# Substitutions in an antibody Fv against CsgE

The antibody Fv covered a surface of *Salmonella typhi* CsgE, a curli assembly and transport component, that spanned strands, loops and part of a helix. Tryptophans and phenylalanines made much of this surface hydrophobic, while lysines and arginines added positive charge.

Target sequence: NEVEVEVPGLLTDHTVSSIGHEFYRAFSDKWESEYTGNLTINERPSARWGSWITITVNQDVIFQTFLFPMKRDFEKTVVFALAQTEEALNRRQIDQTLLSTSDLARDEF

Starting design: VH: QVQLVQSGAEVKKPGASVKVSCKASGYTFTDHGIHWVRQAPGQGLEWMGYIDPEDGDAKYAQNFQDRVTMTRDTSISTAYMELSRLRSDDTAVYYCARSGDDIFLRPFAYWGQGTTVTVSS VL: DIVMSQSPSSLSASVGDRVTITCKSSQSIRDSIQQKNYLAWYQQKPGKSPKLLIYWAKKLDSGVPDRFSGSGSGTDFTLTISSLQPEDFATYYCQQSFEGFTFGQGTKLEIK

Structure prediction before any mutation:
Amino acid sequence: NEVEVEVPGLLTDHTVSSIGHEFYRAFSDKWESEYTGNLTINERPSARWGSWITITVNQDVIFQTFLFPMKRDFEKTVVFALAQTEEALNRRQIDQTLLSTSDLARDEF
Amino acid sequence: QVQLVQSGAEVKKPGASVKVSCKASGYTFTDHGIHWVRQAPGQGLEWMGYIDPEDGDAKYAQNFQDRVTMTRDTSISTAYMELSRLRSDDTAVYYCARSGDDIFLRPFAYWGQGTTVTVSS
Amino acid sequence: DIVMSQSPSSLSASVGDRVTITCKSSQSIRDSIQQKNYLAWYQQKPGKSPKLLIYWAKKLDSGVPDRFSGSGSGTDFTLTISSLQPEDFATYYCQQSFEGFTFGQGTKLEIK
């Protein structure tokens, strides 16, 4: 008797700097979502100012922020990223459902 | 309620250093970064850098990297900016500033009253 | 670095006039995902510290009169004073906080 195990969503680390890797670790430690697809966390470093972080689904950017490397702003940025990514994923699902429902409704008229 | 109160005016000779203080009140000092901005007479605003008061880490604008040091003393909720090897074109009003409560590096909602530093021979 | 350019450098206007000041960034300062522009406007009167008027391009800071408004997106931004008052004599600065912190050079508004 085999048990089907639903594969959880994957977070992929495409960060490159130490602060970027810290962001990935903090995000992944707290990421508790029912989303089963893959998210990628990407980084464009800036030597003076920190890094640009983007979170993508199938190359679509669903969240982005400048990650300022100060401790207080870093922690707040991670918390905000968690919330906004979940919200963006939910909107993405709702939009896809509405498009499918709208198409069916029009066809049945 | 949030207040930033700066030290008084300074007159310095070229080659000297100046250290400006900024005492914060009305909030938890370590919760927000302190920025430093200067304004030469008749000129616009120039960002110099900022400090995270929790751990004392600072970042400086390139123009000031080799001459500026930003520090703080959390026991008295005070930030400091020290500019060394002063030149006459460092004559300016120096401001400390804090962002609003927003986590997105929102612009400077709170400003100190400014400290005039005059550098003359 | 992102360069902020203001126009005009100075202008004179009469009480009651509608005044428009523009600010352009050298690259987009818009976050299209969160639909925010990291653009602020400050007012500075002679001998005083700057005062925040508008942040996120369009949102008035607490206590700012509603004759002030902000508009624009991406690279092009405008501060409008709908009916100029004598106390609006000041220099106005835009500032980006999208990547680093850069101020425009200022626009001096003279009432006459």

All structures and effects on binding were estimates from a prediction model, and none was measured. Binder residues carry the prefix H: (heavy chain) or L: (light chain) and are numbered sequentially along each chain; target residues have no prefix.

## L:asparagine 37 to aspartate and L:glycine 100 to proline

L:Asn37 in CDR-L1 had no stable target contact, and L:Gly100 in CDR-L3 grazed Trp49. The predicted effect on binding was unfavorable, so the starting design was kept. The variant could not be placed reliably on CsgE, leaving no contacts to explain the result.

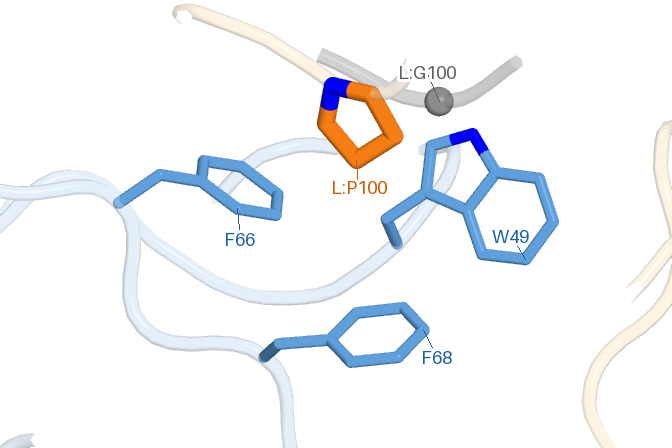
L:glycine 100 to proline near Trp49, Phe66 and Phe68, with the old residue gray, the new one orange and the target blue. Dashes in these pictures mark polar contacts in a single prediction; only those that persist from model to model count as bonds in the text.

## L:glycine 100 to proline and L:phenylalanine 101 to tyrosine

In CDR-L3, L:Gly100 lay at the edge of Trp49 and L:Phe101 rested on Phe68. The pair was predicted to make a better binder than the starting design and was carried forward. Proline lay against Trp49 and Phe66, while tyrosine kept the Phe68 contact. The proline ring may have added nonpolar surface and stiffened the loop, although neither substitution was tested alone.

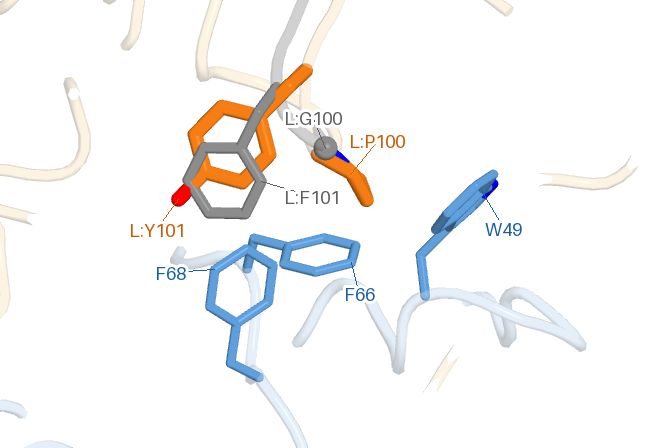
L:glycine 100 to proline and L:phenylalanine 101 to tyrosine, with Trp49, Phe66 and Phe68.

## H:aspartate 55 to glutamate and L:glutamine 35 to glycine

H:Asp55 in CDR-H2 touched Lys71, whereas L:Gln35 in CDR-L1 had no lasting target contact. Expected binding was diminished relative to the best design so far, and the pair was dropped. Glutamate still touched Lys71 but formed no salt bridge. Elsewhere, H:Ile103 left Lys76 and L:Asp31 lost its hydrogen bond to Gln64, which may explain the decline.

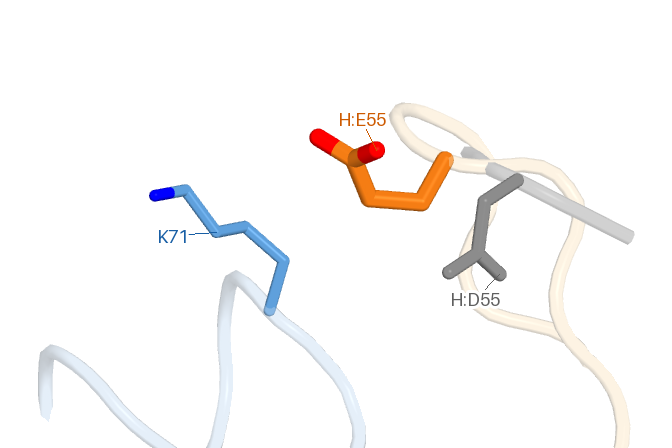
H:aspartate 55 to glutamate beside Lys71.

## H:aspartate 55 to glutamate, H:serine 99 to threonine, H:proline 107 to isoleucine and L:glutamine 35 to glycine

The same pair was combined with substitutions at H:Ser99 and H:Pro107 in CDR-H3. Of the old residues, only H:Asp55 consistently touched the target, at Lys71. The model predicted much tighter binding, and this became the best design so far.

H:Glu55 now formed a salt bridge with Lys71, H:Ile103 reached Asp73, and H:Phe104 reached Lys76 and Thr77. Because the pair alone had been unfavorable, one or both CDR-H3 substitutions probably mattered. Neither made stable contact itself, so they may have reshaped the loop against the target helix.

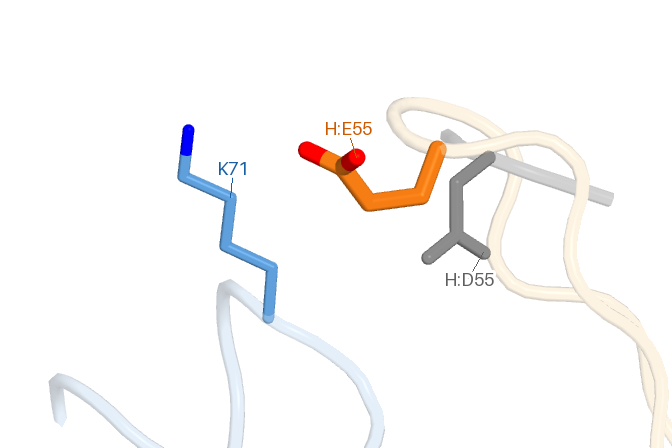
H:aspartate 55 to glutamate, shown with Lys71.

## H:glycine 33 to serine, L:isoleucine 33 to leucine, L:phenylalanine 98 to tyrosine and L:proline 100 to glycine

H:Gly33 in CDR-H1 grazed Met70, and L:Ile33 in CDR-L1 covered Val61, Ile62 and Gln64. In CDR-L3, L:Phe98 lay on Trp52, while L:Pro100 touched Phe66 and Phe68 and made a backbone hydrogen bond to Trp49. The variant was predicted to bind far more weakly than the best design so far and was discarded.

Leucine and tyrosine kept the old partners, and serine brushed Asp73. Glycine only grazed Trp49, and neighboring L:Glu99 lost its salt bridge to Arg44. A disturbed CDR-L3 was a plausible cause, but no single substitution could be blamed.

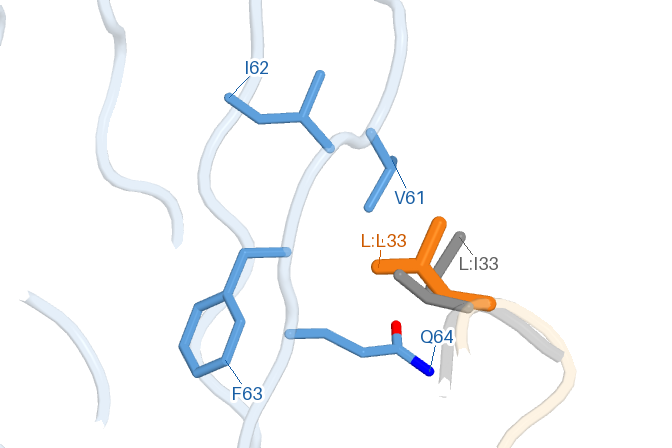
L:isoleucine 33 to leucine beside Val61, Ile62, Phe63 and Gln64.

## H:arginine 106 to tyrosine and L:proline 100 to valine

H:Arg106 in CDR-H3 rested on Phe68, and L:Pro100 engaged Trp49, Phe66 and Phe68. Of the two designs, the best so far was the better predicted binder by a wide margin and was retained. Tyrosine still met Phe68. Valine touched Trp49 and Phe66 but lacked proline's hydrogen bond and Phe68 contact. Either altered loop geometry or the loss of arginine's charge could have contributed.

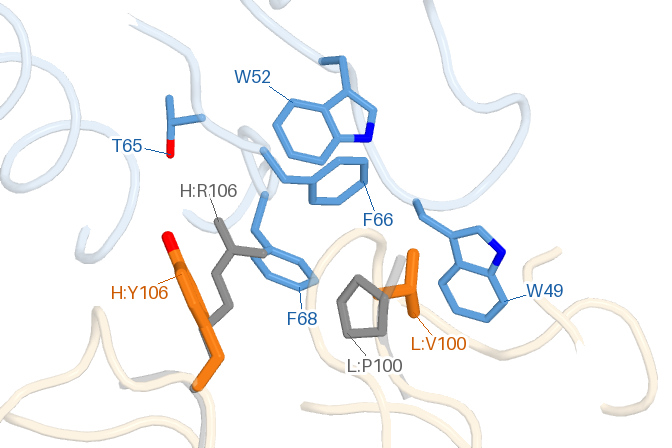
L:proline 100 to valine and H:arginine 106 to tyrosine, with Trp49, Trp52, Phe66 and Phe68.

## L:phenylalanine 98 to threonine

L:Phe98 lay against Trp52 on a target strand. Its replacement was computed to be unfavorable and was not kept. Threonine only skimmed Trp52 and Phe66, and the salt bridge from L:Glu99 to Arg44 disappeared. A small polar side chain probably could not cover tryptophan as an aromatic ring had.

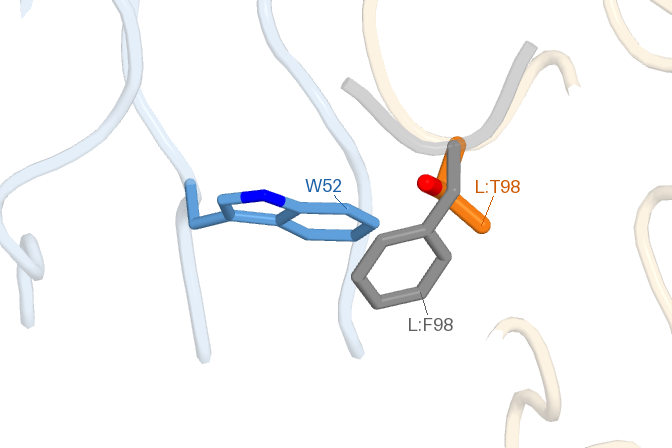
L:phenylalanine 98 to threonine beside Trp52.

## L:isoleucine 33 to leucine, L:asparagine 37 to aspartate, L:proline 100 to glycine and L:tyrosine 101 to phenylalanine

L:Ile33 covered Val61, Ile62 and Gln64, while L:Asn37 had no regular target partner. L:Pro100 engaged Trp49, Phe66 and Phe68, and L:Tyr101 lightly touched Trp49 and Phe68. The substitutions were predicted to leave binding about unchanged, and the best design so far stood.

Leucine added Phe63, phenylalanine settled on Phe68, aspartate stayed unengaged, and glycine made only glancing contacts. Gains may have offset losses. In this combination, at least, proline was dispensable.

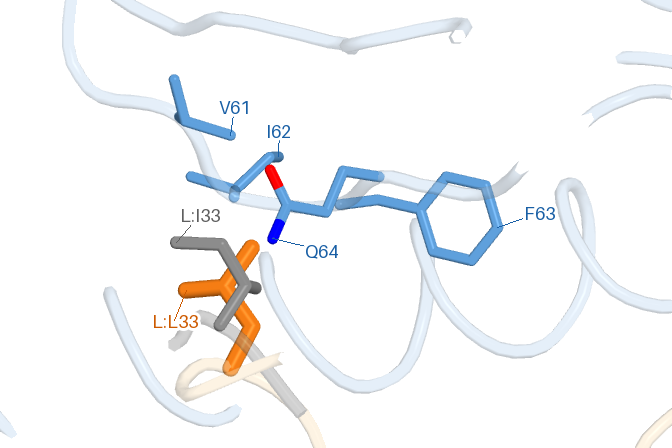
L:isoleucine 33 to leucine, with target residues Val61 through Gln64.

## H:isoleucine 103 to asparagine

H:Ile103 in CDR-H3 rested against Asp73 and Lys76 on the helix. Given asparagine, the model expected greatly diminished binding, so isoleucine stayed. Asparagine formed a hydrogen bond to Thr77, but the binder shifted, H:Phe104 left Lys76, and H:Glu54 lost its salt bridge to Arg72. Nonpolar bulk apparently seated the loop better than a polar group, even beside charged residues.

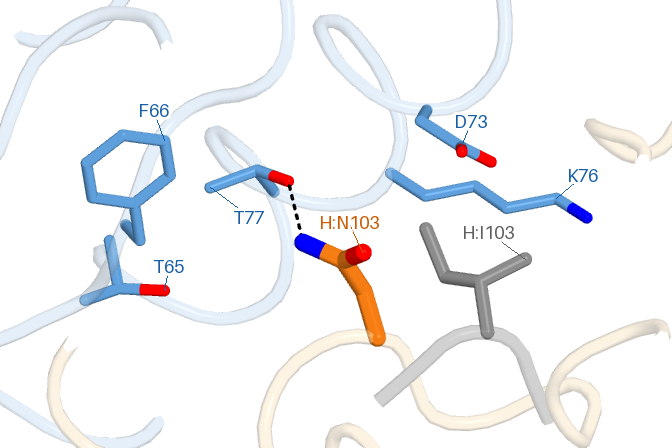
H:isoleucine 103 to asparagine near Asp73, Lys76 and Thr77.

## H:phenylalanine 104 to isoleucine and L:isoleucine 33 to leucine

H:Phe104 spanned Lys76, Thr77 and Phe80, and L:Ile33 lay on Val61, Ile62 and Gln64. Introducing both substitutions gave much looser modelled binding, and neither was kept. H:Ile104 retained only Phe80, while leucine again added Phe63. Since leucine had also appeared in a neutral variant, loss of the broad aromatic ring was the likelier cause, though it was not isolated.

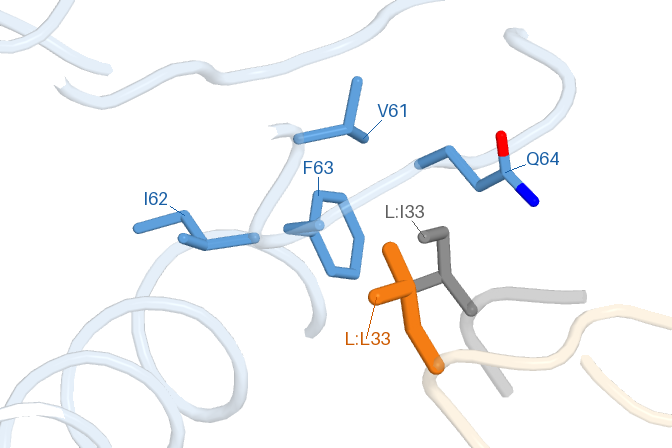
L:isoleucine 33 to leucine against Val61, Ile62, Phe63 and Gln64.

## H:glutamate 55 to lysine

H:Glu55 formed a salt bridge with Lys71. Compared with the best design so far, the variant was predicted to bind more weakly and was set aside. Lysine still touched Lys71, but the bridge was gone, as was the one between L:Glu99 and Arg44. A positive charge probably suited this basic end of the helix poorly.

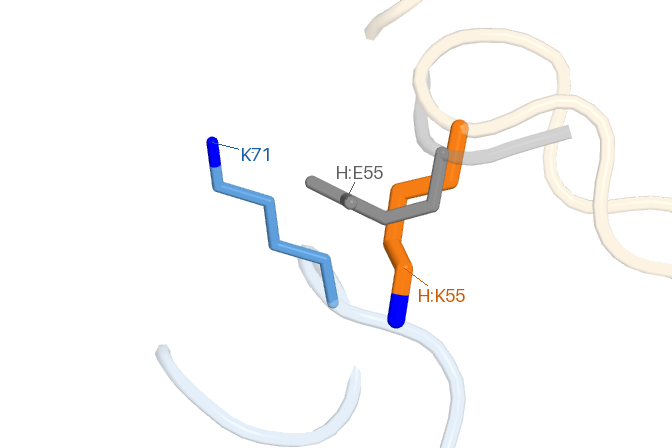
H:glutamate 55 to lysine beside Lys71.

## H:phenylalanine 104 to threonine, L:isoleucine 33 to leucine, L:glutamine 34 to methionine and L:glycine 35 to glutamine

H:Phe104 covered Lys76, Thr77 and Phe80. In CDR-L1, L:Ile33 met Val61, Ile62 and Gln64, L:Gln34 brushed Phe63, Phe80 and Gln84, and L:Gly35 had no stable contact. The better predicted binder was, by far, the best design so far, which was kept. The variant had no reliable placement, so its contacts could not be read. The result fitted a need for H:Phe104 without proving it.

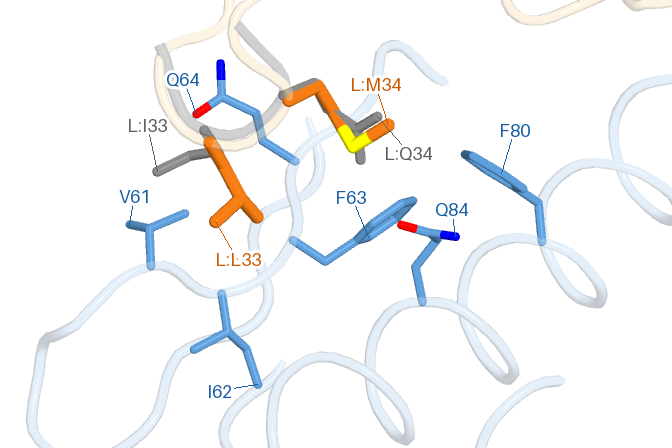
L:isoleucine 33 to leucine and L:glutamine 34 to methionine, with Val61 through Gln64, Phe80 and Gln84.

## L:arginine 30 to tyrosine

L:Arg30 in CDR-L1 had no persistent target contact. The predicted effect was slightly favorable, and the substitution was carried forward. Tyrosine made no stable contact either, although L:Ile33 gained Phe63 and framework residue H:Gln65 gained a hydrogen bond to Arg48. Any benefit was presumably indirect.

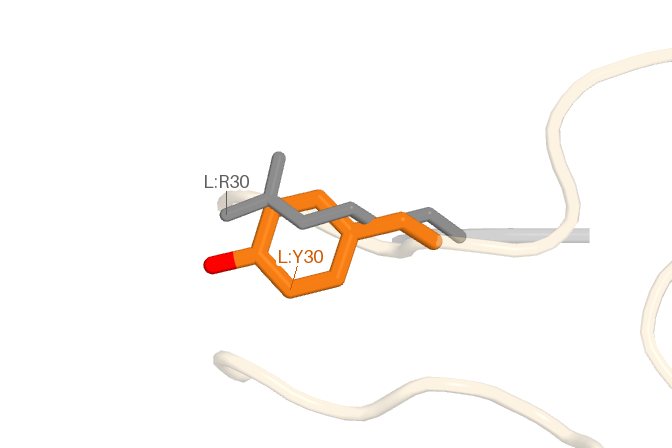
L:arginine 30 to tyrosine, with no target residue close enough to draw.

## L:isoleucine 33 to tyrosine

L:Ile33 now touched Val61, Phe63 and Gln64. With tyrosine, expected binding was diminished, and isoleucine was retained. The ring added Ile62, but H:Glu54 and H:Glu55 lost their salt bridges to Lys71. Extra bulk on the strand may have displaced the heavy chain from its best position.

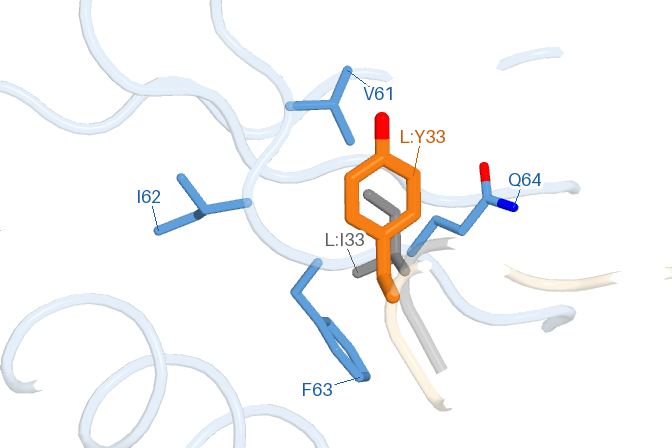
L:isoleucine 33 to tyrosine beside Val61, Ile62, Phe63 and Gln64.

## The final design and what the predictions favored

The best design overall was the L:arginine 30 to tyrosine variant, which also carried H:Glu55, H:Thr99, H:Ile107, L:Gly35, L:Pro100 and L:Tyr101. It was predicted to bind far better than the starting design, and its interface was modelled with moderate confidence.

Final design: VH: QVQLVQSGAEVKKPGASVKVSCKASGYTFTDHGIHWVRQAPGQGLEWMGYIDPEEGDAKYAQNFQDRVTMTRDTSISTAYMELSRLRSDDTAVYYCARTGDDIFLRIFAYWGQGTTVTVSS VL: DIVMSQSPSSLSASVGDRVTITCKSSQSIYDSIQGKNYLAWYQQKPGKSPKLLIYWAKKLDSGVPDRFSGSGSGTDFTLTISSLQPEDFATYYCQQSFEPYTFGQGTKLEIK

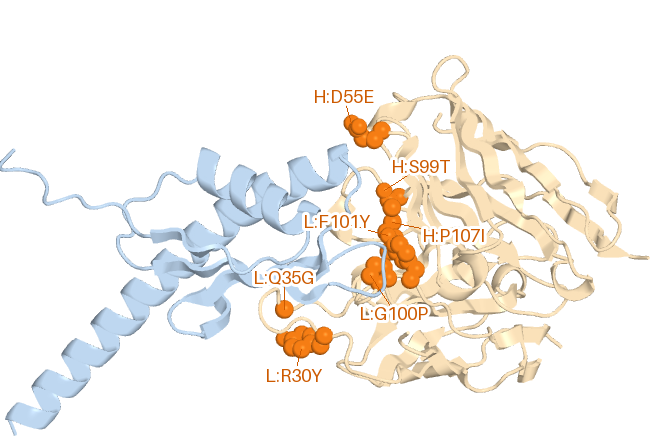
The final complex, with CsgE pale blue, the binder pale orange and side chains that differ from the start as orange spheres.

On the target helix, the predictions favored nonpolar bulk from H:Ile103 against Asp73 and Lys76, and probably the aromatic ring of H:Phe104 across Lys76, Thr77 and Phe80. Basic Lys71 and Arg72 were matched by acidic H:Asp31, H:Glu54 and H:Glu55.

On the strands and loops, they favored an aromatic ring at L:98 for Trp52, with L:Glu99 paired to Arg44, and a medium aliphatic side chain at L:33. L:Pro100 fitted among Trp49, Phe66 and Phe68, although glycine was tolerated in one combination. Residues without direct contacts, particularly in CDR-H3, also appeared to matter.

The predictions argued against small polar residues at H:103 and L:98, a positive charge at H:55, tyrosine at L:33 and, less certainly, smaller side chains at H:104. A new local contact did not ensure better predicted binding when packing or salt bridges were lost elsewhere.